Scientist: The target is a Paenibacillus protein containing a dinitrogenase iron-molybdenum cofactor biosynthesis domain, and the binder is a nanobody. Both are numbered sequentially along the chain, without an antibody scheme.

Target: MRIAFASIDGRHIDGHFGLCTAFSIFELKGGRYRWLESRSVAERQDEAEHDCRMETRVQLIGDCTLLFVCSIGGEAEKRLRQEGIMTLKTESEAEIIPQLDRLLSLMKGDAPLWLLQALRRADKNK

Starting nanobody: QVQLVESGGGLVQAGGSLRLSCAASGRTSNTAAMGWFRQAPGKERESVAAIIVFFGLTHYADSVKGRFTISRDNSKNTVYLQMNSLKPEDTAVYYCAADVRSFTFSADDVDYWGQGTQVTVSS

Here is the predicted structure of the unmutated complex.
């Protein structure tokens, strides 16, 4: 299962989905997590197209099932949900690693329905 | 199934404070997000505050930021809304809500609603 974080510094969730310049990607496998890569958003000179900027970011994280952001518009959230990506919003810059630790803790117990759905979607994408 | 019971509503003067409580019961282990919506007369139901249950991540409507605080007691499956510096505009029926399948916390995605509690802020 792959998880995206809107993050420039690779440590904090710090971005609005439509404006962030980088995503930090982690993989959960075998009761562990590991960092995979930082994915930079390619600079597009046509910033008048809101849908192009949204679609570029959606495709960039299309292999993920969870996305952590500080903020996201309703249209972008709906578009991500169509791709099987659940979005989690936070008001403050939360650290990435504690979220991964909590997610691993959930996977060791009785997994909630939303997590079972995310795991099923990850299997379908592989 | 999840059942939600609100308490703590009432009448308060402008500038005052109230604390709402929402006790969740039933199959609460599947809850992804909990929080509060409100509906004023003649207006659409709007999200006020939400907490992502397991992660403890919170978000607020712009109109209540800095005045309202959402919190959760993990041991009691209870979510609280501390409302400070209340304004007449905050007058509404407040609904506890639980989202099981997503974290969006939009009215269309909420799986369970409480019965609502009236909050009235007089000037």
């Amino acid at each position: 299962m792959r998880i995206a974080f809107a993050s420039i510094d690779g440590r904090h969730i710090d971005g609005h989905f439509g404006l962030c310049t980088a995503f930090s990607i982690f993989e959960l496998k075998g009761g562990r997590y590991r960092w995979l890569e930082s994915r930079s958003v390619a600079e597009r000179q046509d910033e008048a197209e809101h849908d192009c900027r949204m679609e570029t970011r959606v495709q960039l994280i299309g292999d993920c099932t969870l996305l952590f952001v500080c903020s996201i518009g309703g249209e972008a959230e709906k578009r991500l949900r169509q791709e099987g990506i659940m979005t989690l919003k936070t008001e403050s810059e939360a650290e990435i690693i504690p979220q991964l630790d909590r997610l691993l803790s959930l996977m060791k117990g009785d997994a909630p329905l939303w997590l079972l759905q995310a795991l099923r979607r990850a299997d379908k994408n592989k | 199934q999840v059942q939600l019971v609100e308490s703590g509503g009432g009448l308060v003067q402008a500038g005052g404070s109230l604390r709402l409580s929402c006790a969740a019961s039933g199959r609460t282990s599947n809850t992804a997000a909990m929080g509060w919506f409100r509906q004023a007369p003649g207006k659409e139901r709007e999200s006020v505050a939400a907490i992502i249950v397991f992660f403890g991540l919170t978000h607020y409507a712009d109109s209540v930021k800095g005045r309202f605080t959402i919190s959760r007691d993990n041991s009691k499956n209870t979510v609280y809304l501390q409302m400070n510096s209340l304004k007449p505009e905050d007058t509404a029926v407040y609904y506890c809500a639980a989202d099981v399948r997503s974290f969006t916390f939009s009215a269309d995605d909420v799986d369970y609603w409480g019965q609502g509690t009236q909050v009235t802020v007089s000037s």

Where is the site?

Colleague: It spans strand residues, including the target's Phe68, Met86 and Leu88, and neighboring helices and loops bearing Arg81, Leu106 and Trp114. All structures and binding outcomes here are computed, not measured.

Scientist: What happens with T104N/D109N, in CDR3?

Colleague: Computed binding goes down sharply. The binder's Thr104 rests against the target's Glu77, and its Asp109 forms a salt bridge with Arg81. With asparagine at both, the mutant has no reliable pose, and the two effects can't be separated.

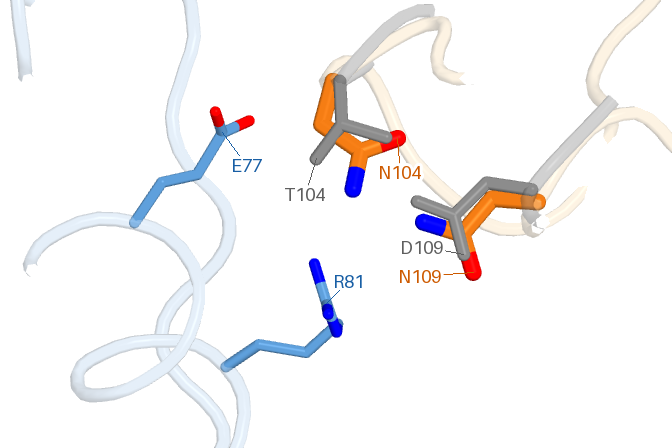
T104N/D109N near the target's Glu77 and Arg81, with old side chains gray, new ones orange and target residues blue. These views use one predicted model apiece and draw its polar contacts as dashes; only those that persist from model to model count as bonds in the text.

Scientist: And S29D/S102P?

Colleague: Computed binding drops steeply, and the placement becomes uncertain. Ser29 in CDR1 only grazes the target's Pro112, and Ser102 in CDR3 has no lasting contact, so lost contacts explain little. Aspartate might repel the target's Asp110, or proline might distort CDR3.

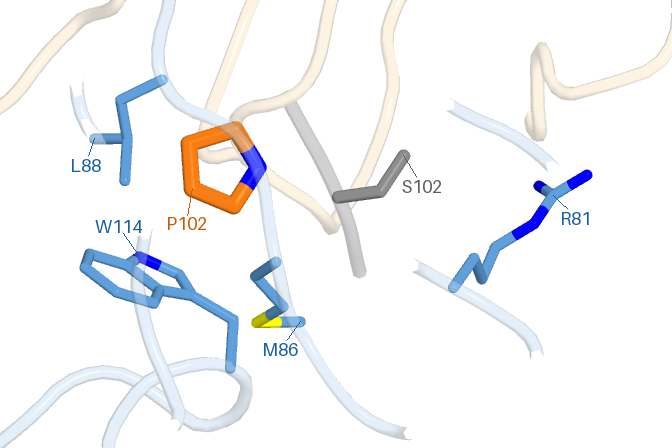
S102P with the target's Arg81, Met86, Leu88 and Trp114.

Scientist: What about F54M/F103D?

Colleague: Computed binding goes far down, with no dependable pose. Phe54 in CDR2 lies against the target's Leu106, and Phe103 in CDR3 against Met86, Leu88 and Trp114. Both rings disappear, and a charge is probably costly on that nonpolar patch.

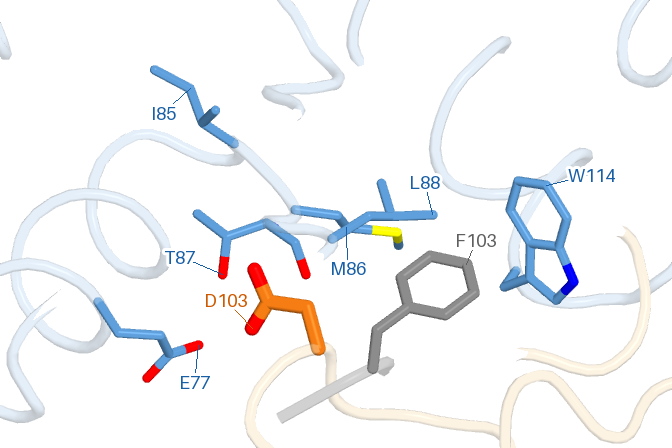
F103D laid onto the earlier design's pose, near the target's Met86, Leu88 and Trp114.

Scientist: How does L57F/F103M fare?

Colleague: Computed binding holds about level, so the start remains the running best. In CDR2, Phe57 keeps leucine's contact with the target's Thr90 but trades Phe68 for Glu91, Ala94 and Gln99. The binder's Met103 retains Leu88 and Trp114 while losing Met86. Its His59 gains a hydrogen bond to the target's Lys89 backbone, while its Thr58 and Lys65 lose polar links to Glu91. Gains and losses may cancel.

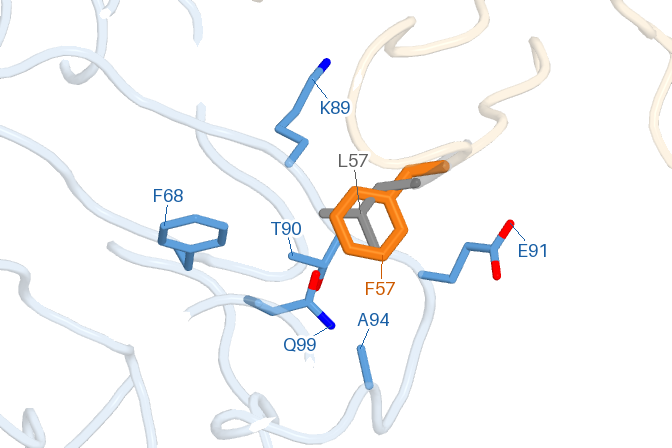
L57F among the target's Phe68, Thr90, Glu91, Ala94 and Gln99.

Scientist: What does A32D/F54M do?

Colleague: It sends computed binding down a long way, and no pose is trustworthy. Ala32 in CDR1 brushes the target's Trp114, where a carboxylate may fit poorly. Methionine also replaces the binder's ring on Leu106 again, so either substitution could be responsible.

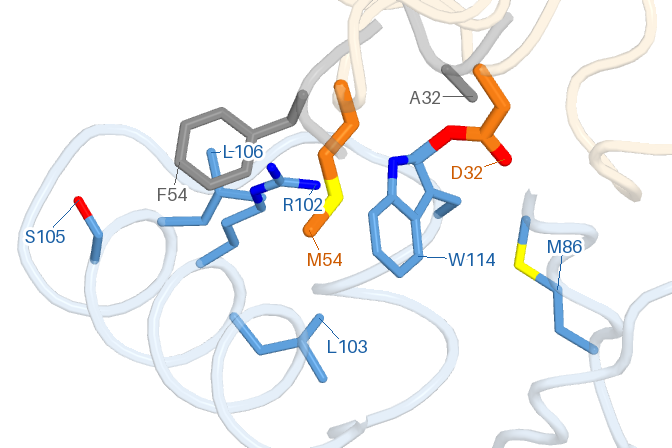
F54M/A32D with the target's Met86, Leu106 and Trp114.

Scientist: And T31I/R101K?

Colleague: Computed binding goes up, making this the running best. Position 31 in CDR1 has no steady contact before or after. In CDR3, Arg101 skims the target's Met86, while lysine also brushes Trp114 and Gln117. Such faint contacts don't explain the gain.

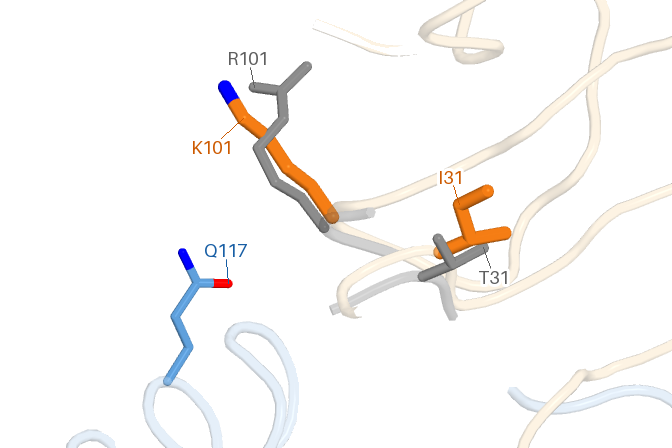
R101K/T31I with the target's Gln117.

Scientist: What comes of F54H/F55L, in CDR2?

Colleague: A large fall in computed binding, with the pose unresolved. The binder's Phe54 covers the target's Leu106, Pro112 and Trp114, while its Phe55 nestles among Phe68, Leu88, Gln99, Arg102, Leu103 and Trp114. Histidine is more polar and leucine smaller, so they probably fill this largely hydrophobic surface less well.

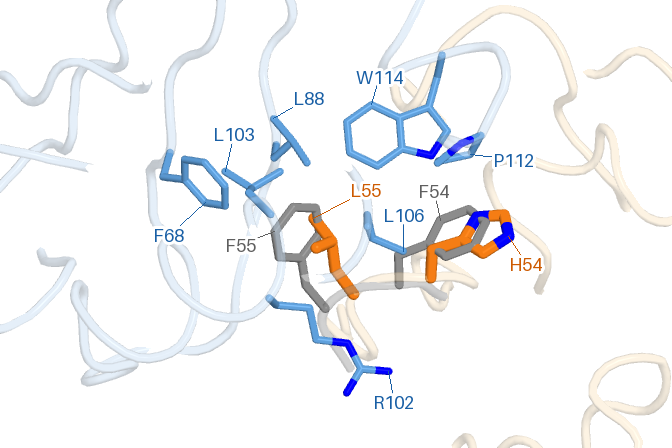
F55L/F54H amid the target's Phe68, Leu88, Leu106 and Trp114.

Scientist: How about I52L/V100I?

Colleague: Computed binding goes up, and the mutant becomes the running best. Leu52 in CDR2 leans on the target's Leu88 as isoleucine does, and position 100 in CDR3 still just grazes Trp114. A subtly better hydrophobic fit is possible, but the contacts don't show why either would help.

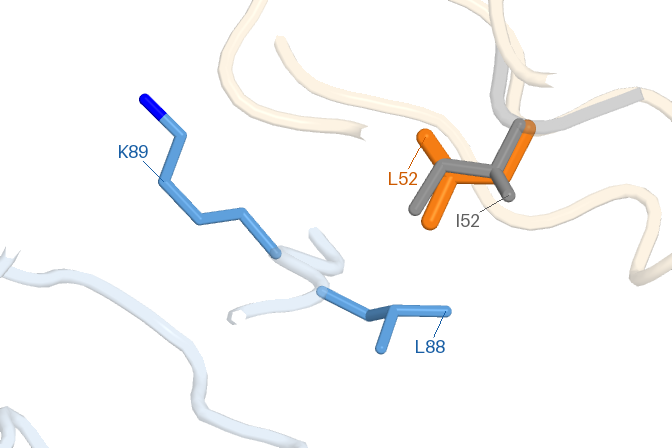
I52L beside the target's Leu88 and Lys89.

Scientist: What is the result of N30D/F55W?

Colleague: Computed binding goes down. In CDR1, Asn30 hydrogen-bonds to the target's Leu113 backbone, whereas Asp30 here only brushes Pro112 and Leu113. The binder's Trp55 keeps most of phenylalanine's neighbors and hydrogen-bonds to Gln99, but the backbone bond to Arg102 goes. Its Leu57 also loses the target's Phe68, Thr90 and Gln99, so the larger ring may be displacing CDR2.

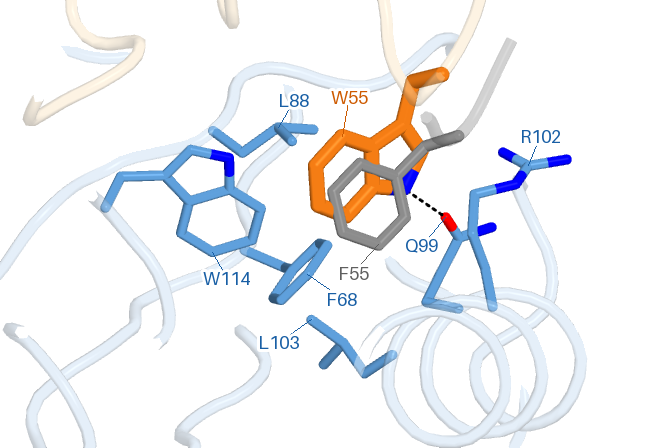
F55W among the target's Phe68, Leu88, Gln99, Arg102, Leu103 and Trp114.

Scientist: And L52V/F55Q?

Colleague: Computed binding plunges, leaving no credible pose. Valine shortens the binder side chain resting on the target's Leu88, and glutamine puts a polar amide where a ring meets Phe68, Leu103 and Trp114. Both plausibly weaken the packing.

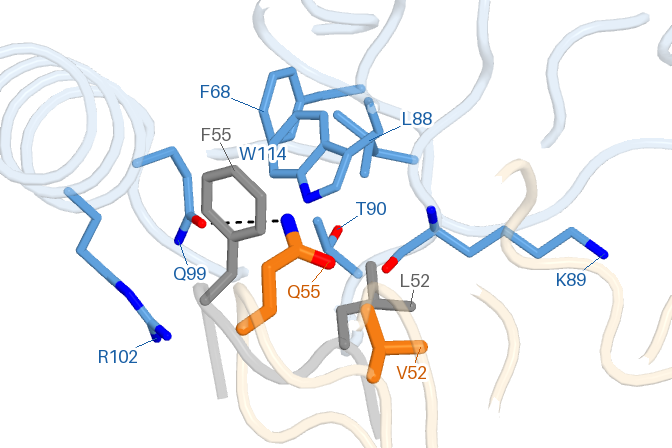
F55Q/L52V near the target's Phe68, Leu88, Arg102 and Trp114.

Scientist: What about F54L/F55L?

Colleague: Again computed binding goes down heavily, and the nanobody can't be placed with confidence. Both positions stay hydrophobic but lose the rings that meet the target's Leu106, Phe68 and Trp114. Hydrophobicity alone seems insufficient, so size or flat shape probably matters for at least one.

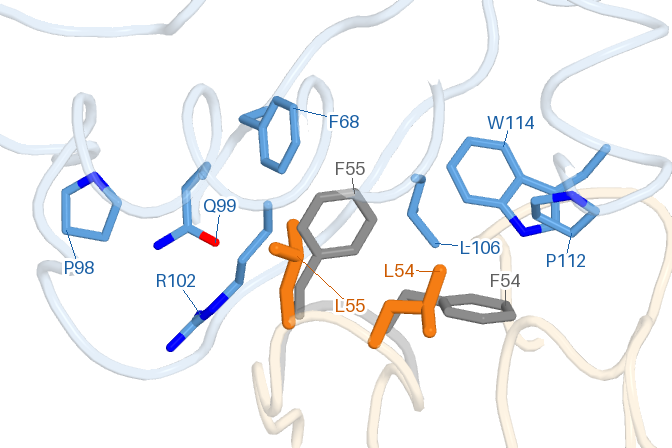
F55L/F54L laid onto the earlier design's pose, near the target's Phe68, Leu106 and Trp114.

Scientist: How does S29F do?

Colleague: Computed binding goes up, and this is now the running best. The binder's serine hardly reaches the target's Pro112, while phenylalanine lies along Asp110, Ala111 and Pro112. This lone substitution earns the credit, probably by burying more of that loop.

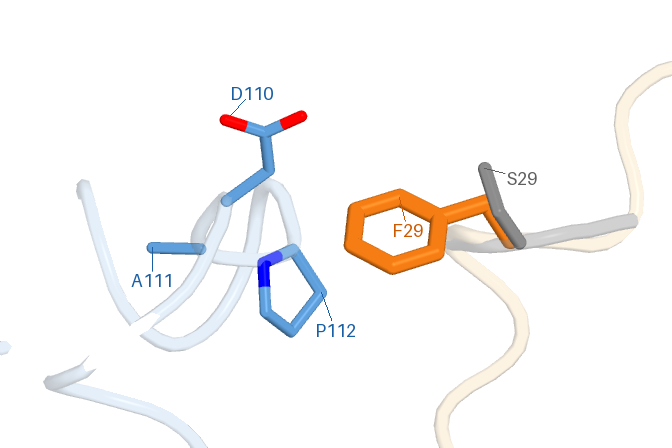
S29F with the target's Asp110, Ala111 and Pro112.

Scientist: And T104S?

Colleague: Computed binding is essentially unchanged, and threonine stays. In the running best, Thr104 hydrogen-bonds to the target's Glu77 and Arg81, whereas serine only skims them and Lys89. Those bonds apparently add little.

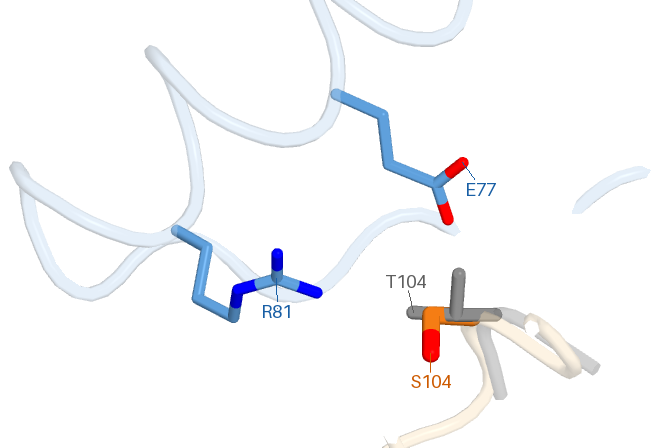
T104S beside the target's Glu77 and Arg81.

Scientist: What happens with N30D/D109L?

Colleague: Computed binding goes up, and both substitutions carry forward. The binder's Asp30 keeps asparagine's hydrogen bond to the target's Leu113 backbone this time, hinting that Trp55 caused the earlier drop. Its Asp109 pairs with Arg81 but also sits near the like-charged Glu77, whereas leucine simply rests on Arg81. Relieving that repulsion may outweigh losing the salt bridge, though neither substitution is isolated.

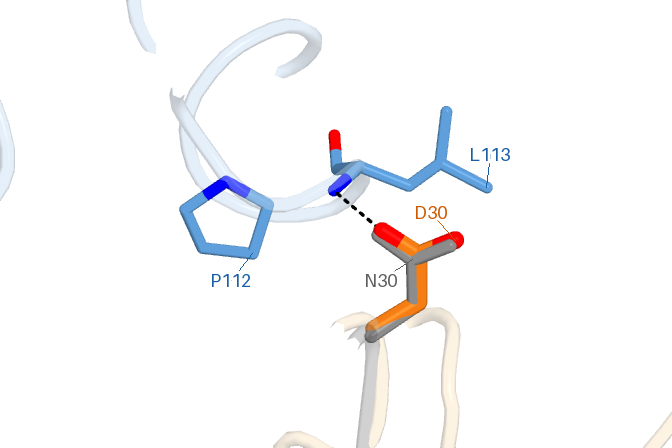
N30D with the target's Pro112 and Leu113.

Scientist: And F103E/L109Y?

Colleague: Computed binding goes down by a wide margin. The binder's Glu103 keeps the target's Leu88 and hydrogen-bonds with Lys89, but loses Met86 and Trp114. Its Tyr109 adds Lys78 to the Arg81 contact. Elsewhere, the binder's Ala32 leaves Trp114, Leu52 moves from Leu88 to Lys89, and Phe54 shifts from Leu106 to Phe68 and Leu88. As with aspartate, a charge at 103 probably disrupts the hydrophobic center.

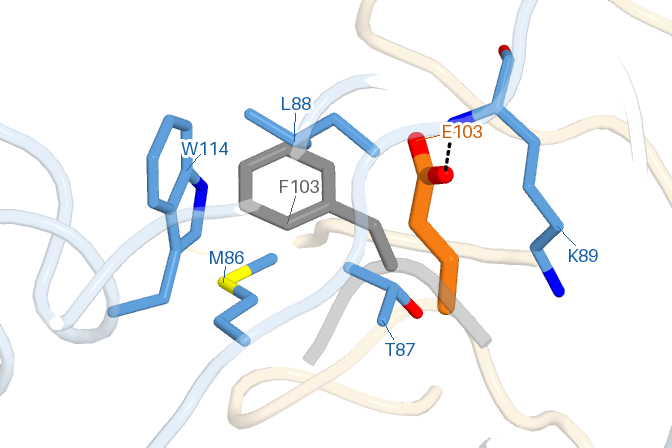
F103E near the target's Met86, Leu88, Lys89 and Trp114.

Scientist: Which design is best overall?

Colleague: The one carrying S29F/N30D/T31I/I52L/V100I/R101K/D109L. Its computed binding is far above the start's, and its modelled interface is confident.

Final nanobody: QVQLVESGGGLVQAGGSLRLSCAASGRTFDIAAMGWFRQAPGKERESVAAILVFFGLTHYADSVKGRFTISRDNSKNTVYLQMNSLKPEDTAVYYCAADIKSFTFSADLVDYWGQGTQVTVSS

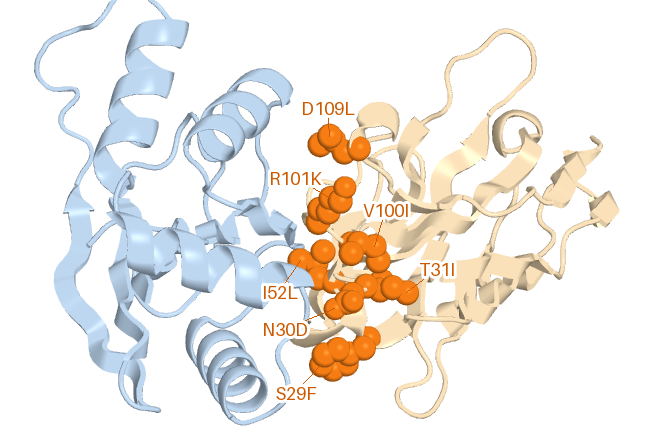
The final complex, with the target pale blue, the binder pale orange and side chains that differ from the start as orange spheres.

Scientist: So what does this target want from a binder?

Colleague: The predictions favor phenylalanines at binder positions 54, 55 and 103, covering the hydrophobic surface around the target's Phe68, Met86, Leu88, Leu106 and Trp114, with leucines at 52 and 57 alongside. Methionine at 103 appears tolerable, at least with Phe57. At the edges, they favor a ring at 29 on the target's Pro112 loop, a residue at 30 that hydrogen-bonds to its Leu113 backbone, and threonine or serine at 104. Leucine suits 109, where the salt bridge to the target's Arg81 seems dispensable.

They disfavor acidic residues at 103 and any of the replacements tried at 54 or 55, whether smaller, more polar or larger. Those warnings all come from paired substitutions, so each position's share is inferred.